Researcher: The target is the bacterial 3-deoxy-D-manno-octulosonate 8-phosphate phosphatase KdsC.

Target sequence: MADATALARNIKLLVLDVDGVLTDGGLYYGDEGILMKRFSVQDGLGIKLAQAVGLEVGIITGLDQKPVERRITELGIKHYYAGHHRKLPLFEQMCEEVGVAPEEAAYMGDDWIDLAVMARAGLALCVPNAVPEVIEAADWMSSRKGGQGAVREAISFILEARGLKEQALQRWVD

Starting minibinder: MTFLEKFLAVRLKYALEYYFKKGENMTEEEIIEELYKYSGLLPGSRINPTKEEIKEMYEYIKQ

Modeller: All structures and outcomes here are computed from predictions of the binding interface, not measured.

Researcher: What does Y18N do in the binder's first helix?

Modeller: Predicted affinity is about the same, so the starting sequence remains the working design. Tyrosine rests against target A101 and E103, whereas asparagine only grazes E103. Binder Y14 gains contact with target A119, which may compensate.

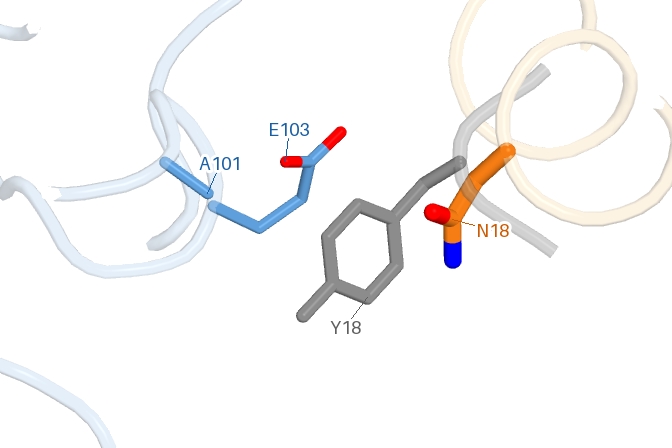
Y18N is shown with the old side chain gray, the new one orange, and target A101 and E103 blue. Throughout, dashed lines are the polar contacts of just the one model drawn; the text follows the consensus of the predictions, so the two can differ.

Researcher: And L42V, in a binder loop?

Modeller: It lowers predicted affinity. Leucine only brushes target A2, L7 and D139, yet with valine the binder cannot be placed reliably. Those light contacts do not explain the loss.

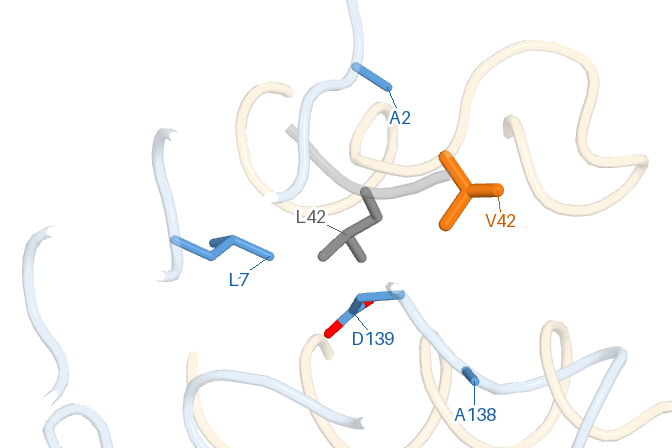
L42V is overlaid on the earlier pose beside target A2, L7, A138 and D139.

Researcher: What about L41V, in the second helix?

Modeller: Predicted affinity is lower. Leucine lightly touches target A2 and D3, and the variant has no dependable binding position. Valine branches close to the backbone and may suit this helix less well.

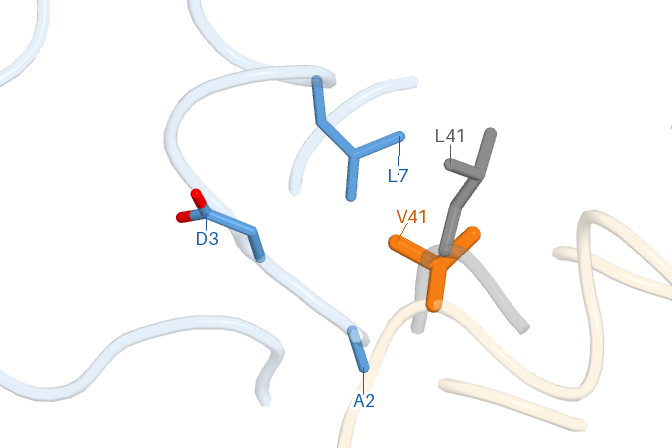
L41V is overlaid on the earlier pose near target A2, D3 and L7.

Researcher: How does F3I fare in the first helix?

Modeller: This variant has lower predicted affinity. Phenylalanine lies against target L115 and E133, while isoleucine keeps no consistent contact. Both are hydrophobic, so the ring's reach or shape probably matters.

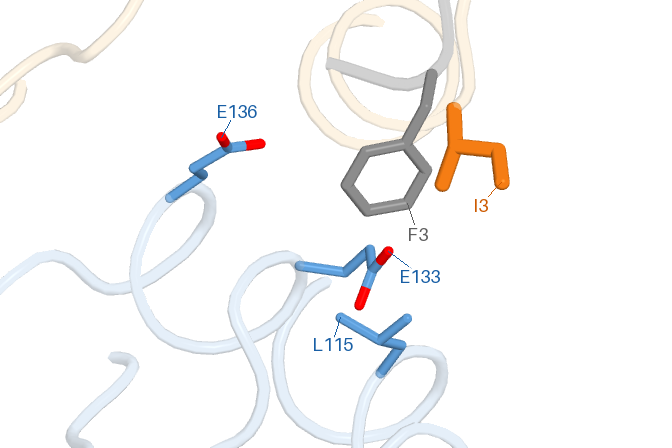
F3I is shown with target L115, E133 and E136.

Researcher: What happens with P43G, in the third helix?

Modeller: Predicted affinity is higher, and this becomes the working design. Proline rests against target D139, whereas glycine hydrogen-bonds to it through the backbone, plausibly using the amide hydrogen that proline lacks.

Elsewhere, binder R11 gains a hydrogen bond to the target's G122 backbone, binder Y19 gains one to target N10, and binder Y38 meets target L7. Binder F3 loses contact with target E133. The benefit may therefore involve a wider adjustment.

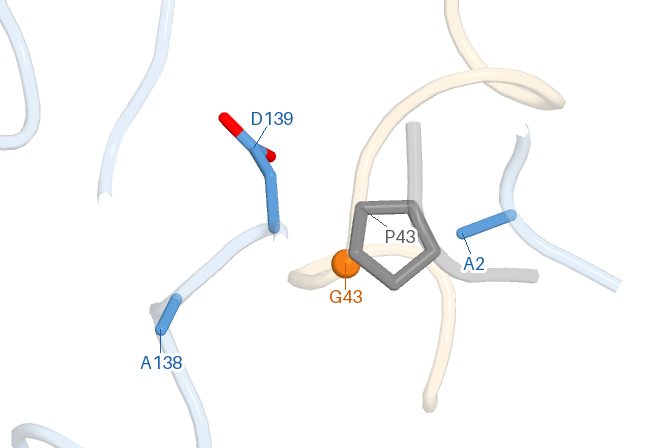
P43G is shown with target A2, A138 and D139.

Researcher: And R11Y, in the first helix?

Modeller: Predicted affinity is far lower. Arginine contacts target A119, hydrogen-bonds to the G122 backbone and forms a salt bridge with D139. Tyrosine cannot supply that positive charge, which may be why no reliable complex emerges.

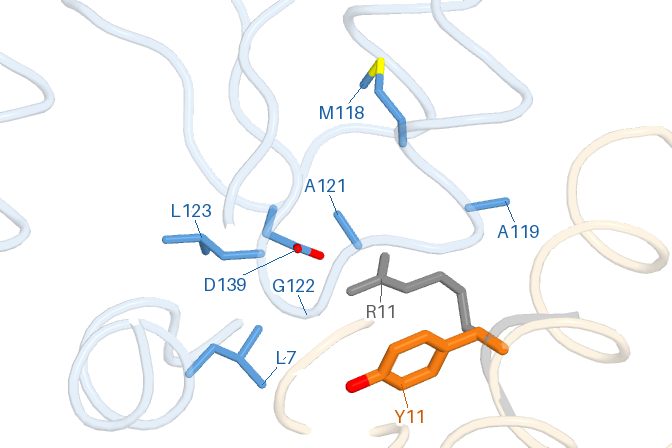
R11Y is overlaid on the earlier pose near target A119, G122 and D139.

Researcher: What does Y14L do, one turn along?

Modeller: It gives much lower predicted affinity. Tyrosine lies against target R120, and with leucine the binder's placement becomes uncertain. A broad aromatic ring may suit arginine's long side chain and flat charged end better.

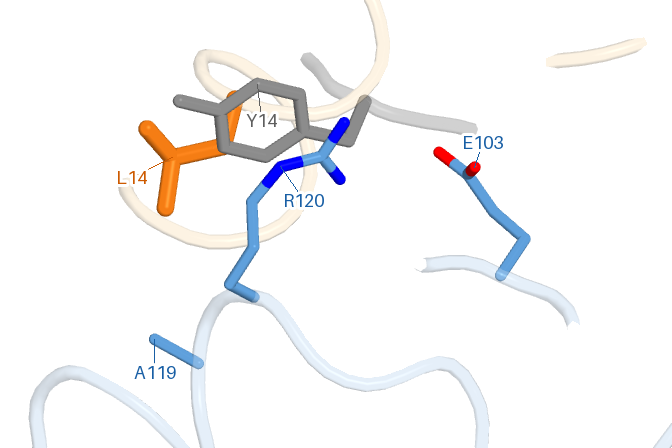
Y14L is shown with target E103, A119 and R120.

Researcher: How about Y38I, in the second helix?

Modeller: Predicted affinity drops. Isoleucine does not maintain tyrosine's contact with target L7, perhaps because it is shorter. Binder R11 and Y19 also lose their hydrogen bonds to target G122 and N10, and binder Y18 leaves target A101. New contacts from binder F3 and Y14 to target E133 and A119 apparently fail to compensate.

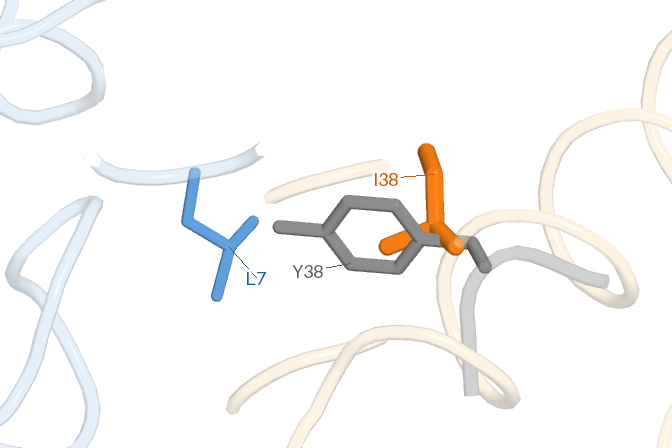
Y38I is shown beside target L7.

Researcher: And Y19N, in the first helix?

Modeller: There is little change in predicted affinity, so it is not kept. The hydrogen bond to target N10 disappears, as does binder Y38's contact with target L7, while binder F3 and Y14 pick up target E133 and A119. That hydrogen bond seems dispensable.

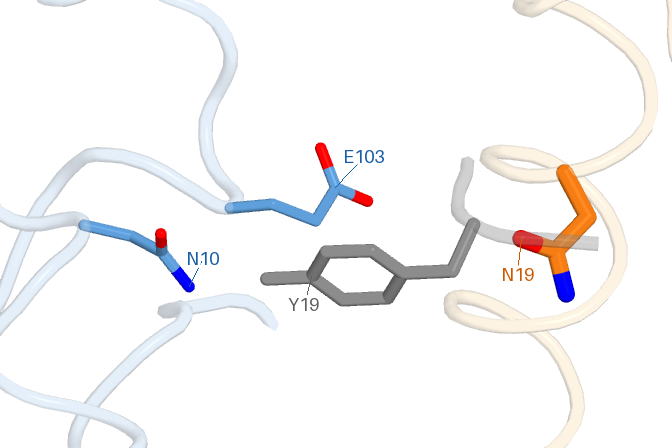
Y19N is shown with target N10 and E103.

Researcher: What does R11F give?

Modeller: Far lower predicted affinity, with no trustworthy placement. Phenylalanine offers a nonpolar surface but can reproduce neither arginine's salt bridge with target D139 nor its hydrogen bond to G122, a likely reason for the loss.

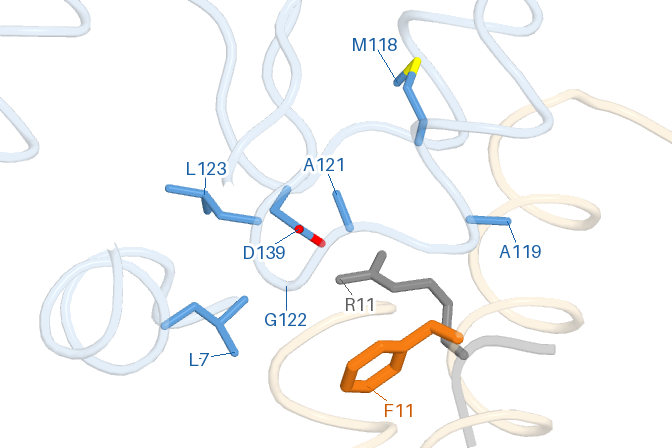
R11F is overlaid on the earlier pose near target A119, G122 and D139.

Researcher: What about L4T, early in the first helix?

Modeller: Predicted affinity holds roughly steady, and leucine stays. It sits against target E136, which the smaller threonine only skims, so close packing here appears to contribute little.

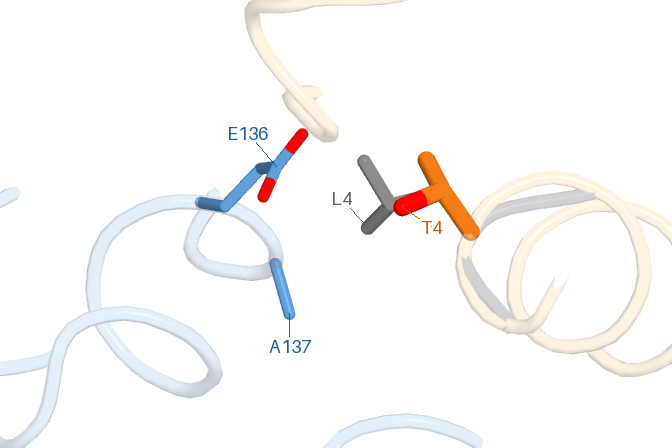
L4T is shown with target E136 and A137.

Researcher: How does R11Q fare?

Modeller: Predicted affinity falls sharply, and the binder has no convincing position. Glutamine can donate hydrogen bonds, but it is shorter than arginine and neutral. Polarity alone seems insufficient to engage target G122 and D139.

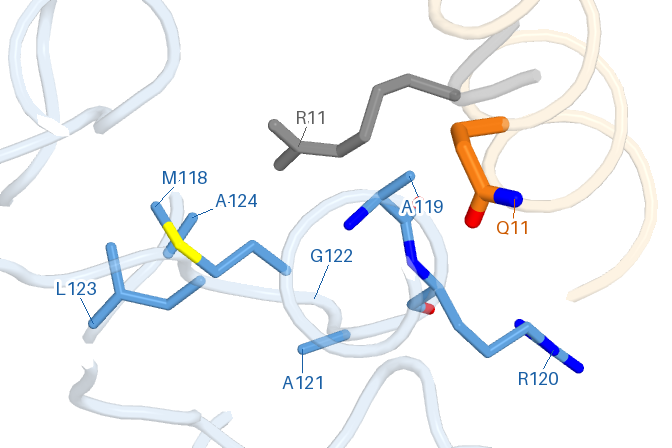
R11Q is overlaid on the earlier pose near target M118, A119 and G122.

Researcher: And G40K, in the second helix?

Modeller: Predicted affinity is higher, making P43G+G40K the working design. Glycine grazes target M1, A2 and D3, and lysine only grazes M1 and D3. Binder Y19 also loses its hydrogen bond to target N10. These contacts do not explain the gain. Lysine might steady the helix or favor the nearby acidic D3, although no salt bridge appears.

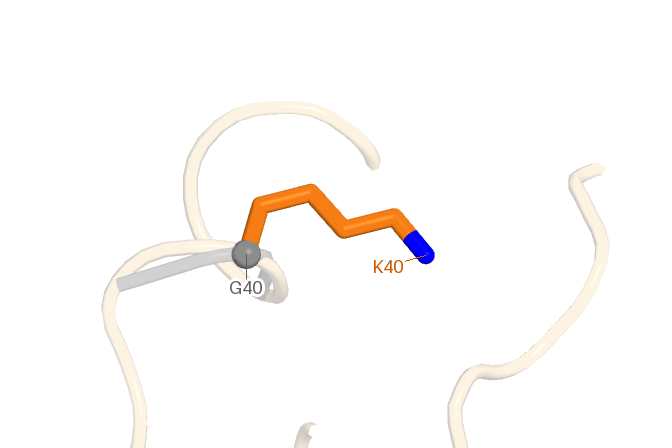
G40K is shown with no target residue close enough to be drawn.

Researcher: What does Y19H do?

Modeller: It leaves predicted affinity essentially unchanged and is not carried forward. Tyrosine now only brushes target N10 and E103, and histidine makes no lasting contact, so there is probably little to lose.

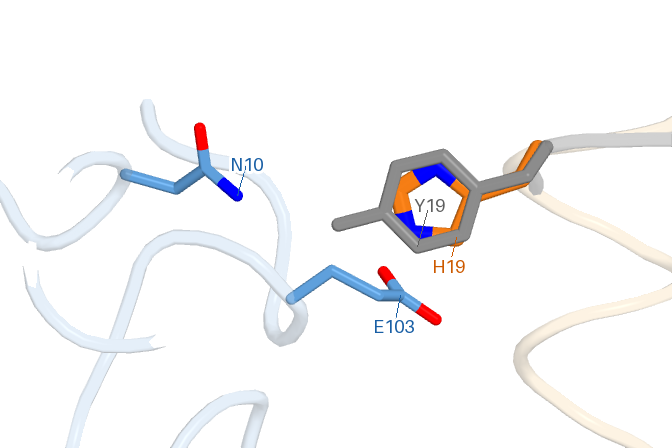
Y19H is shown with target N10 and E103.

Researcher: What about F7L, in the first helix?

Modeller: Predicted affinity is lower. Phenylalanine spans a hydrophobic patch formed by target L115, M118, A119 and A137. Leucine retains only A137, suggesting that it is too small to cover the patch.

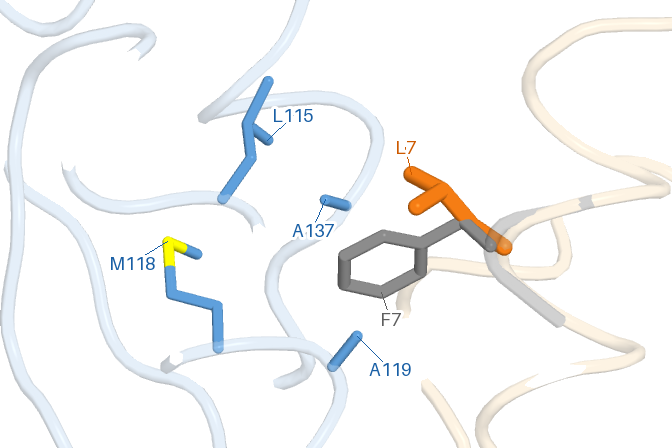
F7L is shown with target L115, M118, A119 and A137.

Researcher: How does R11Q behave with G40K present?

Modeller: Predicted affinity is again far lower. Arginine's contacts with target A119, G122 and D139 give way to an uncertain binding arrangement. The lysine elsewhere on the binder evidently cannot stand in for it.

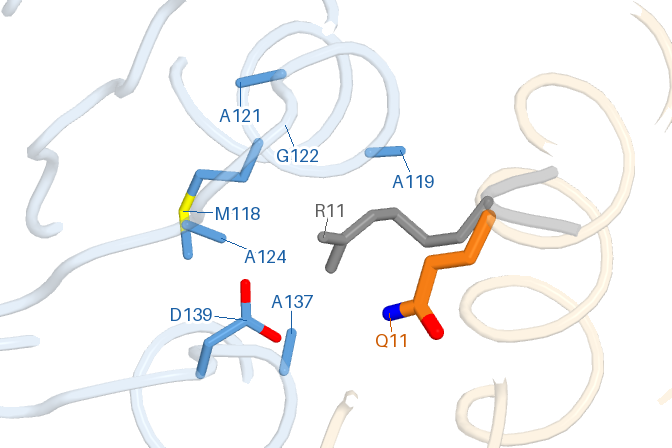
R11Q is overlaid on the earlier pose near target A119, G122 and D139.

Researcher: And R46N, in the third helix?

Modeller: Predicted affinity is comparable, so the working design keeps arginine. It lies against target E136 and hydrogen-bonds to the I135 and E136 backbones, while asparagine holds no consistent contact. Those bonds may add little because water competes for the same groups.

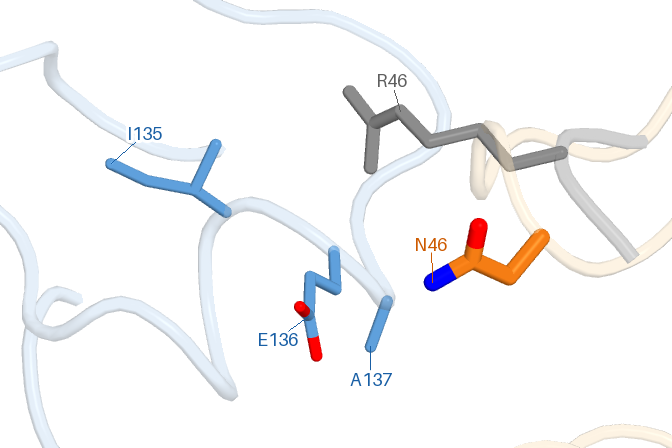
R46N is shown with target I135, E136 and A137.

Researcher: What happens with R11E?

Modeller: The result is much lower predicted affinity, without a reliable placement. Glutamate puts a negative charge where arginine pairs with target D139. Repulsion may contribute, but the neutral replacements also fare very poorly, so losing arginine's interactions is the likelier common cause.

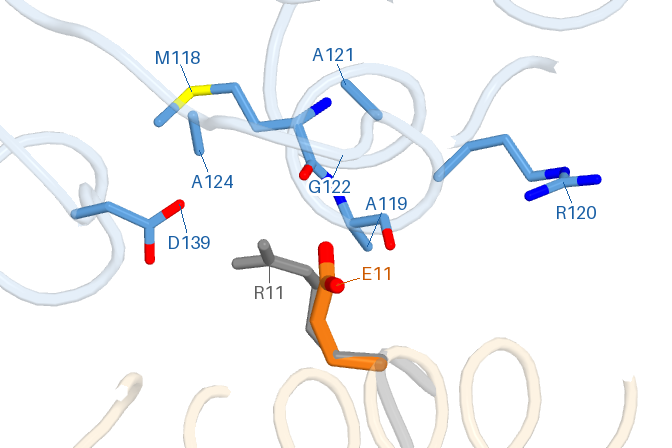
R11E is overlaid on the earlier pose near target A119, G122 and D139.

Researcher: How about G44Q, in the third helix?

Modeller: Predicted affinity is higher, and the replacement joins the working design. Glycine has no stable contact, whereas glutamine hydrogen-bonds to the target's A137 backbone. Binder S45 gains a hydrogen bond to the target's A2 backbone, while binder R11 loses its bond to target G122. The new bonds plausibly outweigh that loss.

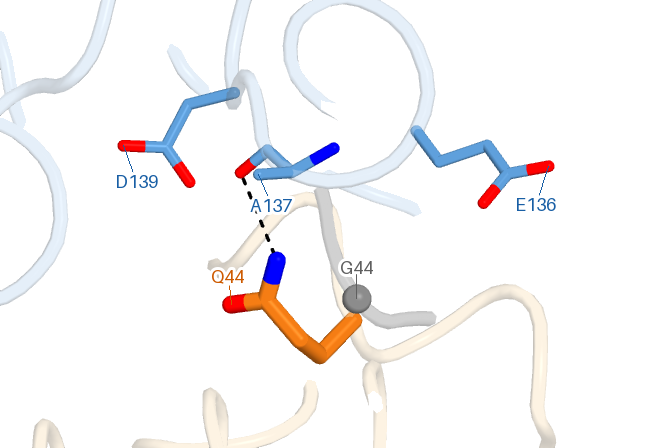
G44Q is shown with target E136, A137 and D139.

Researcher: Which design is best overall?

Modeller: G40K+P43G+G44Q, with far higher predicted affinity than the start and a confidently modelled interface.

Final sequence: MTFLEKFLAVRLKYALEYYFKKGENMTEEEIIEELYKYSKLLGQSRINPTKEEIKEMYEYIKQ

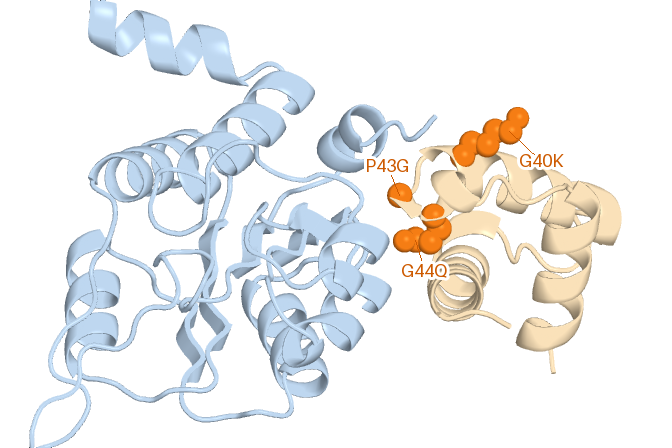
The final complex shows the target in pale blue and the binder in pale orange, with side chains that differ from the start as orange spheres.

Researcher: What does this target want from a binder?

Modeller: The predictions favor a first helix with phenylalanine at position 7 over target L115, M118, A119 and A137, phenylalanine at 3 beside target L115, and tyrosine at 14 against target R120. They strongly favor arginine at 11, whose salt bridge with target D139 persists even as its hydrogen bond to G122 comes and goes.

Further along the binder, they favor keeping Y38, L41 and L42, with both leucines ending up against target L7. They also favor G43 for a backbone hydrogen bond to target D139, Q44 for one to the target's A137 backbone, and K40 for less clear reasons.

Binder positions 4, 18, 19 and 46 tolerate the replacements tried, so a visible contact need not be an important one. To preserve predicted affinity, avoid replacing binder R11, trading the rings at 3, 7, 14 or 38 for smaller aliphatic side chains, or putting valine at 41 or 42.